The target is a DUF7768 domain-containing protein: MQLYKTEANMIRVIVETPFKGATPEEQDANIEYARACAHDCIVNHQEAPFLSHLLYTQKGILDDAIQGERQLGIDAGLVWGTVAEATIVYTDRGVSQGMQYGILNAINANRPIFYRSLGHK

The starting binder is a nanobody: QVQLQESGGGLVQAGGSLRLSCAASGTISEIVAMGWYRQAPGKQREWVAGIFSEETPIYADFVKGRFTISRDNAKNTVFLQMNSLKPEDTAVYYCNRLGVPERNEEEPWGKGTQVTVSS

In silico complex, binder last:
Amino acid sequence: MQLYKTEANMIRVIVETPFKGATPEEQDANIEYARACAHDCIVNHQEAPFLSHLLYTQKGILDDAIQGERQLGIDAGLVWGTVAEATIVYTDRGVSQGMQYGILNAINANRPIFYRSLGHK
Amino acid sequence: QVQLQESGGGLVQAGGSLRLSCAASGTISEIVAMGWYRQAPGKQREWVAGIFSEETPIYADFVKGRFTISRDNAKNTVFLQMNSLKPEDTAVYYCNRLGVPERNEEEPWGKGTQVTVSS
Repeated sequence: MQLYKTEANMIRVIVETPFKGATPEEQDANIEYARACAHDCIVNHQEAPFLSHLLYTQKGILDDAIQGERQLGIDAGLVWGTVAEATIVYTDRGVSQGMQYGILNAINANRPIFYRSLGHK
Repeated sequence: QVQLQESGGGLVQAGGSLRLSCAASGTISEIVAMGWYRQAPGKQREWVAGIFSEETPIYADFVKGRFTISRDNAKNTVFLQMNSLKPEDTAVYYCNRLGVPERNEEEPWGKGTQVTVSS
């Protein structure tokens, strides 16, 4: 029996992107943007990204509108933060209050922060 | 690329006040998070305060209400009002984006401004 072997030399990163929108359409656009940012991390930066809005807030996992479940998602994300080497903030769609919390958490954890833009032309 | 220049440091007695300025060469309204850091001789640079583009401030625990960060986007300037200064606040003070690493070729650190607090 042969154990698997990974060739990936990726660092773990927390990725900050917006999620909540003023409309369902803006929220969908934020999710599409988060997917593009995750792609950029993996393809262009050799990073293993964690984006809570692409996991915990998915239908059937946790619902931010349910009391207690928003905090559970935040707490779970903080646990991932304890093993991340950096936080990546994507700025093309602004910096929400949720992203500000993530930035403060990275600062308090002495985790370096990098600011990126997808640079749409 | 935004270039940053710190000013406003000086020598003050314990209990005194100083106001630091961070002038940016570019438009800081597009900079989502700015911060002040300090470095005493022989120590690592440490975060002091931060401010987001909509002017929400955040502070390191040791500040304990003594410092106030602000930004004036029209003047492309970030300020740090330092009150009730203590000798342990003696350091070179730097501004940059929040969280940038010690070495950062894209957002290099400036020369800083010296704050010296005498007992």

The target site combines helix residues, including Gln100, Ile103, Leu104 and Ile107, with a strand from Ile113 to Arg116 and loop residues Thr91 and Val95. Numbering runs sequentially along each chain, not by an antibody scheme. All structures and binding outcomes here are computer predictions, not measurements. Each variant is built on and compared with the reference, the best design so far.

What do F52Y and T56I do in CDR2, where Phe52 rests against target Gln100 and Ile103, and Thr56 grazes Gln100? The pair is predicted to be severely damaging. No reliable binding pose emerges, so contacts cannot show which replacement is responsible.

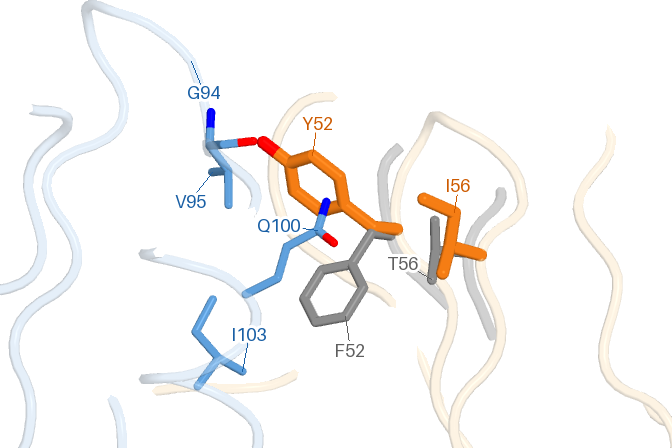
F52Y and T56I laid onto the reference pose near target Gln100 and Ile103, with old side chains gray, new ones orange and target residues blue. In every panel, a dashed line is a polar contact in that particular model; the text counts only contacts that most of the models share.

Val32 in CDR1 contacts target Thr91, Val95 and Tyr115, while Pro101 in CDR3 meets target Pro112 and Phe114. What follows from V32N and P101Y? Heavy damage is predicted, and the binder cannot be placed with confidence. Losing nonpolar packing or proline's rigidity could contribute.

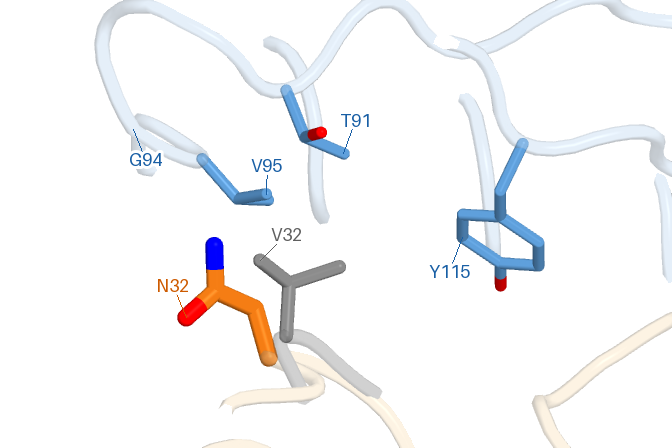
V32N beside target Thr91, Val95 and Tyr115.

What if Val32 instead undergoes V32P, alongside I58L at a CDR2 residue that skims target Leu104 and Ile107? This variant is predicted to be damaging. Pro32 keeps target Thr91 and Tyr115 but loses Val95, and Leu58 settles against target Leu104. Either change of shape might worsen the fit.

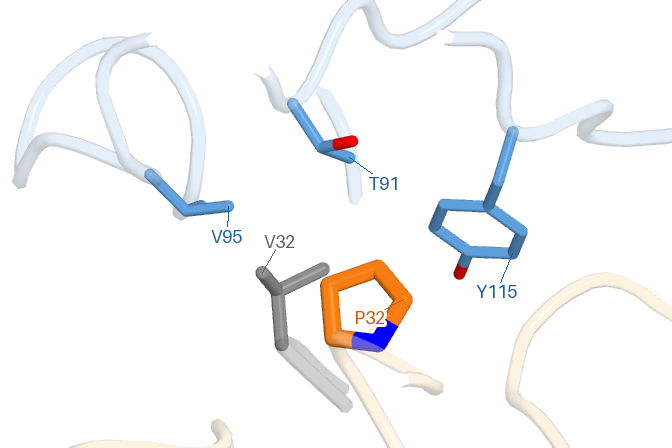
V32P with target Thr91, Val95 and Tyr115.

How does V32P fare with E54D, which shortens a side chain hydrogen-bonded to target Gln100? The combination is predicted to be advantageous and becomes the reference. Asp54 keeps the bond, and Pro32 lies against target Tyr115. Since the previous variant also carries proline, the difference points to a benefit from aspartate, a cost from Leu58, or both. A shorter side chain may lose less freedom on bonding.

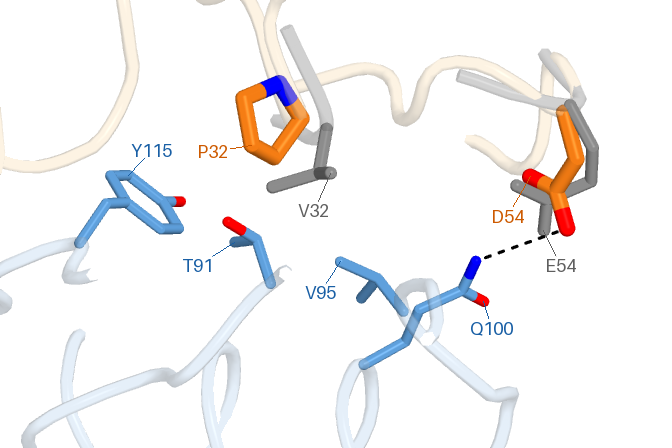
V32P and E54D among target Thr91, Val95, Gln100 and Tyr115.

Asp54 now bonds to target Gln100, which Thr56 lightly touches. What happens with D54L and T56L? They are predicted to be very damaging, leaving no dependable pose. Leucine's side chain cannot hydrogen-bond, so this polar spot probably loses a useful partner.

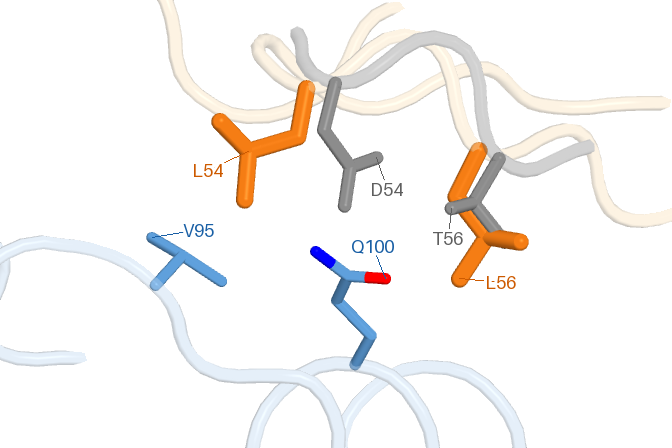
D54L and T56L near target Val95 and Gln100.

What comes of I58L and N104Q, given that Ile58 now leans on target Leu104 and binder Asn104 brushes target Phe114? The prediction is strongly damaging. Leu58 still meets the target leucine, while Gln104 has no lasting contact. These small changes explain little, though a second setback involving Leu58 suggests that side-chain branching matters there.

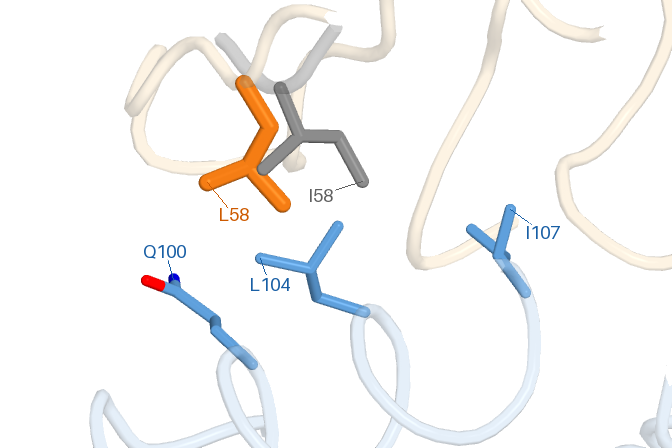
I58L with target Gln100, Leu104 and Ile107.

Binder Ala33 and Asn104 only just reach target Tyr115 and Phe114, respectively. What is the effect of A33W and N104F? Together they are predicted to be highly damaging. No convincing pose is found; the large rings may simply lack room.

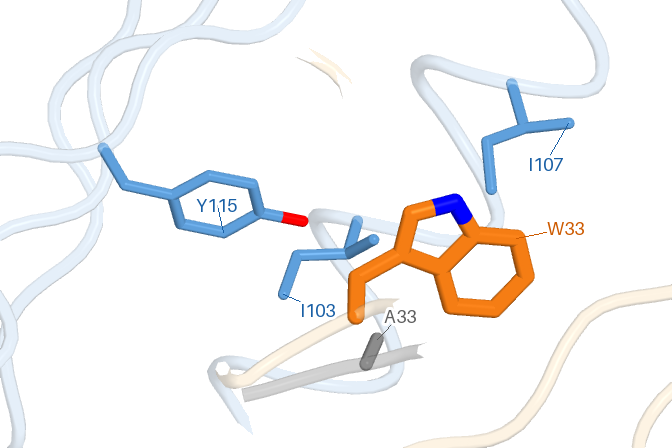
A33W near target Ile103, Ile107 and Tyr115.

Met34 has no steady target contact, whereas Leu98 touches target Ile107 and hydrogen-bonds through its backbone to target Tyr115. How do M34I and L98V perform? Predicted to be advantageous, both are carried forward. Val98 preserves those contacts, Ile34 stays off the interface, and Thr56 now packs against target Gln100. Both new residues are beta-branched, forking next to the backbone, which may steady an extended conformation.

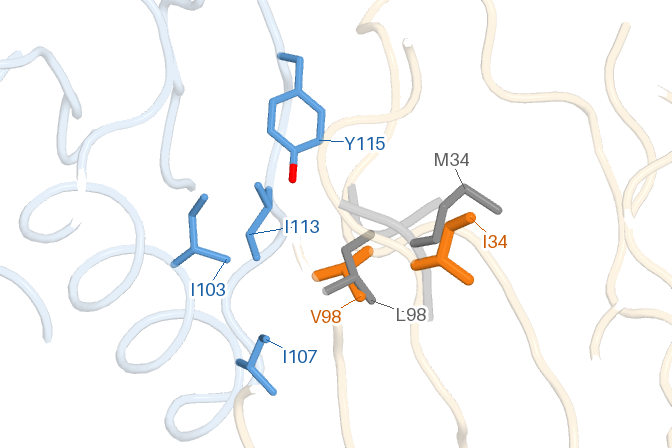
M34I and L98V, with target Ile103, Ile107, Ile113 and Tyr115.

What about I58E and G99A, where Ile58 contacts target Leu104 and Gly99 lies lightly against target Ile113 and Tyr115? This pairing is predicted to be severely damaging. Glu58 still reaches the leucine and Ala99 presses on both strand residues, but Thr56 loses its packing against target Gln100. A charge beside a nonpolar surface may be costly, and the added methyl may crowd the strand.

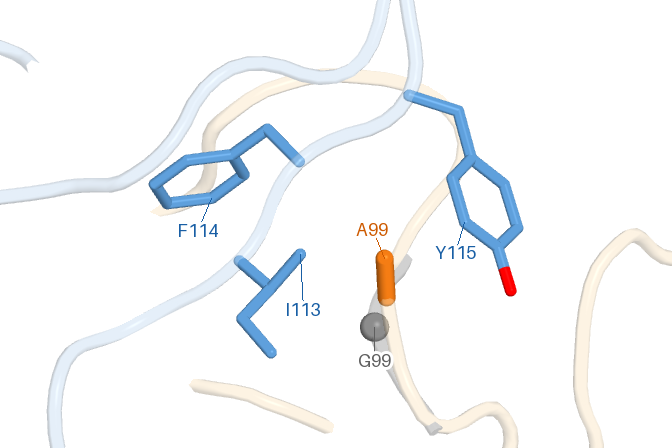
G99A beside target Ile113, Phe114 and Tyr115.

Val98 contacts target Ile107 and Tyr115, and Glu102 forms a salt bridge with target Arg116. Where do V98L and E102T lead? They are predicted to be tolerated, with little net change, so the reference stays. The pose shifts: the salt bridge disappears, and binder Val100 loses its backbone bonds and packing along the target strand. In exchange, Leu98 adds target Ile103, Gly99 bonds to the backbone of target Ile113, and Pro32 and Pro101 gain packing. These gains and losses may cancel.

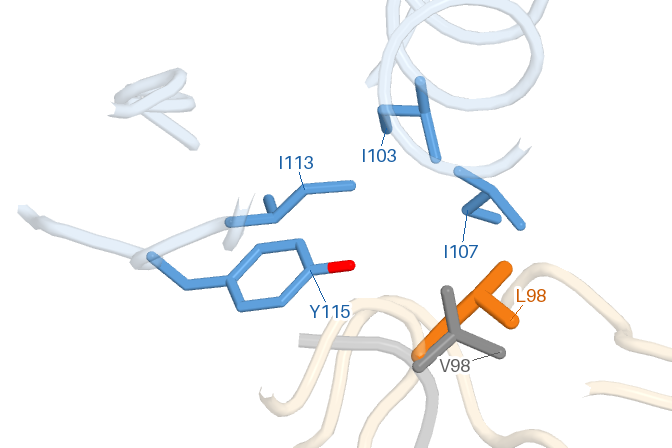
V98L among target Ile103, Ile107, Ile113 and Tyr115.

With Pro32 against target Tyr115 and Val98 against target Ile107, what do P32V and V98I bring? The variant is predicted to be advantageous and takes over as the reference. Val32 contacts target Val95 as well as Tyr115, while Ile98 retains the packing and backbone bond. Wider loop coverage may help, as may a larger side chain at 98 that remains beta-branched.

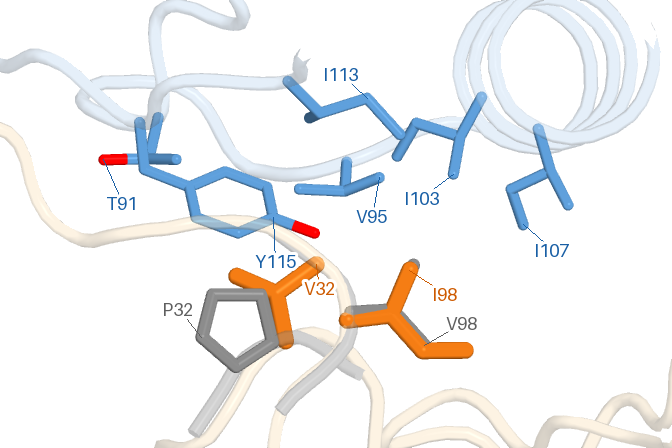
P32V and V98I with target Val95, Ile107 and Tyr115.

Val32 touches target Val95 and Tyr115; binder Val100 rests on target Phe114 and pairs its backbone with target Ile113 and Tyr115. How do V32Q and V100Y compare? The prediction is that they are tolerated, roughly matching the reference without replacing it. Packing against target Val95, Phe114 and Arg116 is lost, but Gln32 still meets target Tyr115 and Tyr100 keeps both backbone bonds. Those bonds may matter more than the side chain at 100.

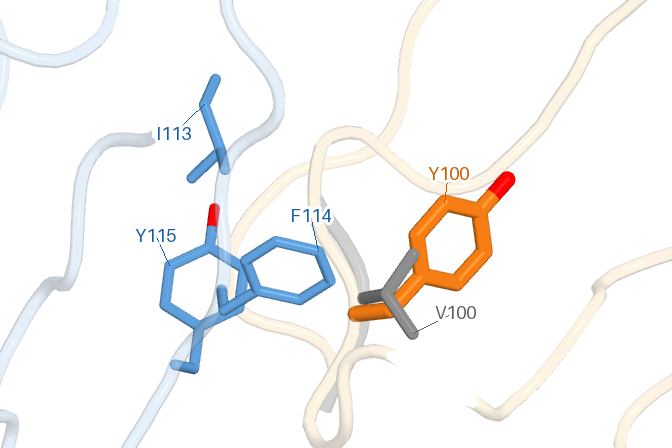
V100Y alongside target Ile113, Phe114 and Tyr115.

What results from T56W and G99N, when Thr56 sits against target Gln100 and Gly99 skims the target strand? The predicted effect is very damaging. Trp56 reaches target Gln100 and Tyr101, and Asn99 contacts target Tyr115. However, binder Val100 and Glu102 lose their backbone bonds to Tyr115, and Glu102 stops packing against target Arg116. Added bulk plausibly pries the paired backbones apart.

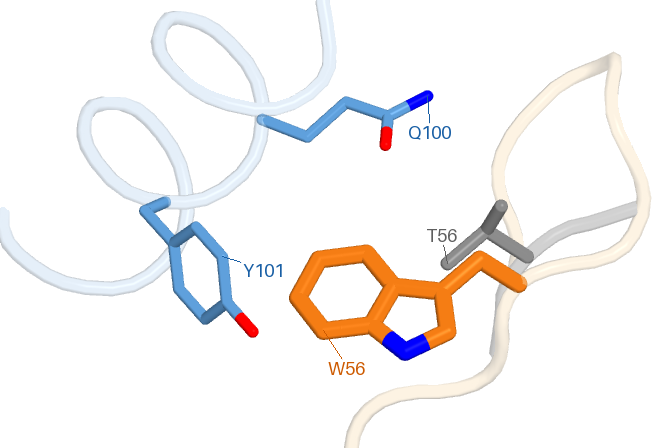
T56W next to target Gln100 and Tyr101.

Ile98 engages target Ile107 and Tyr115, while binder Arg103 has no consistent target partner. What do I98L and R103T change? They are predicted to be damaging. Leu98 keeps the same contacts and Thr103 makes no steady ones, yet Val100 loses its hold on the target strand. Gly99 bonds to target Ile113 instead, and Val32 and Arg97 gain packing. A similar exchange accompanies V98L, suggesting that leucine encourages a different alignment of CDR3.

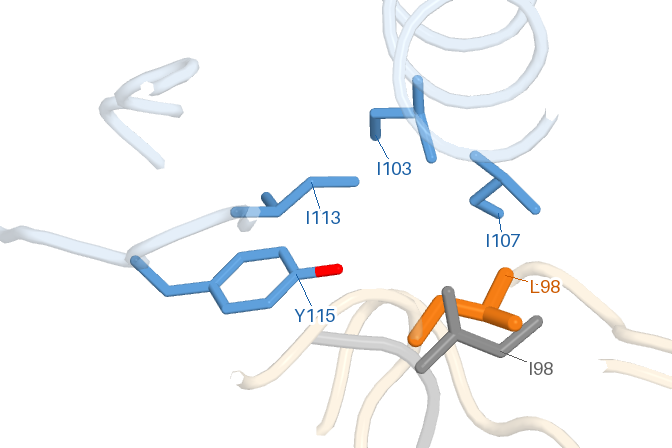
I98L with target Ile103, Ile107, Ile113 and Tyr115.

Returning to Thr56 on target Gln100 and Gly99 near target Ile113 and Tyr115, how do T56G and G99Y fare? Severe damage is predicted, with no trustworthy pose. All three replacements of Gly99 accompany large setbacks, hinting at limited space, although none is tested alone.

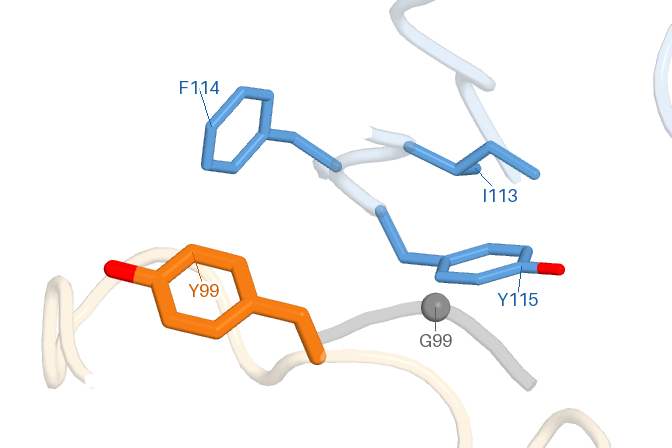
G99Y near target Ile113, Phe114 and Tyr115.

Ile58 lies against target Leu104, and Val100 against target Phe114. What happens with I58V and V100F? The pair is predicted to be tolerated, essentially neutral, and the reference stands. Val58 keeps its contact and Phe100 its backbone bonds, though not the packing. Binder Arg103 gains a salt bridge to target Glu47 and contact with Phe114, perhaps offsetting Glu102's lost backbone bond to target Tyr115 and packing against Arg116.

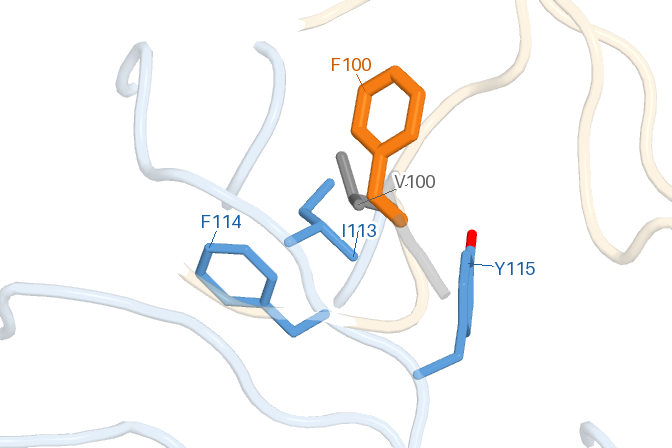
V100F beside target Ile113, Phe114 and Tyr115.

The best design overall comes from the P32V and V98I variant. It differs from the start by M34I, E54D and L98I, and its confidently modelled interface ranks far higher: QVQLQESGGGLVQAGGSLRLSCAASGTISEIVAIGWYRQAPGKQREWVAGIFSDETPIYADFVKGRFTISRDNAKNTVFLQMNSLKPEDTAVYYCNRIGVPERNEEEPWGKGTQVTVSS

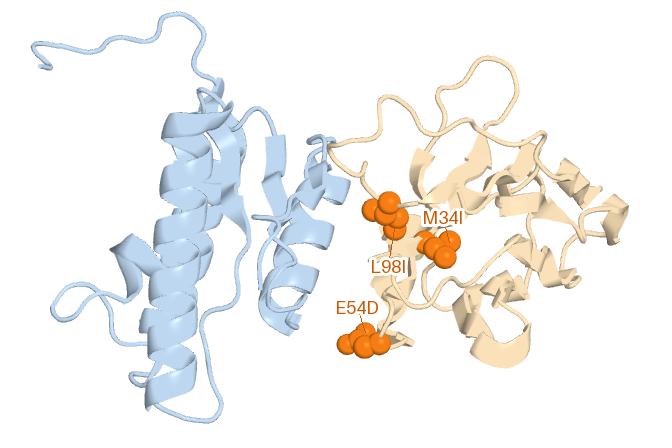
The final complex, with the target pale blue, the binder pale orange and side chains that differ from the start as orange spheres.

The predictions favor a binder whose CDR3 backbone pairs with the target strand at Ile113 and Tyr115. That goes with a beta-branched hydrophobic residue at binder position 98, against target Ile107, and glycine at 99. Position 100 accepts valine or an aromatic ring with its backbone bonds intact. Glu102 complements target Arg116, though that salt bridge appears dispensable.

Along the target helix, the favored design places nonpolar Trp47, Phe52 and Ile58 over target Ile103, Leu104 and Ile107, with valine also accepted at 58. Short, polar Asp54 and Thr56 meet target Gln100. Val32 covers target Val95 and Tyr115 from a position that allows some variety.

Because the replacements come in pairs, individual blame is uncertain. Still, the predictions argue against side chains at binder position 99, leucine or glutamate at 58, large hydrophobic residues at 54 and 56, and added aromatic bulk at 33 or 101.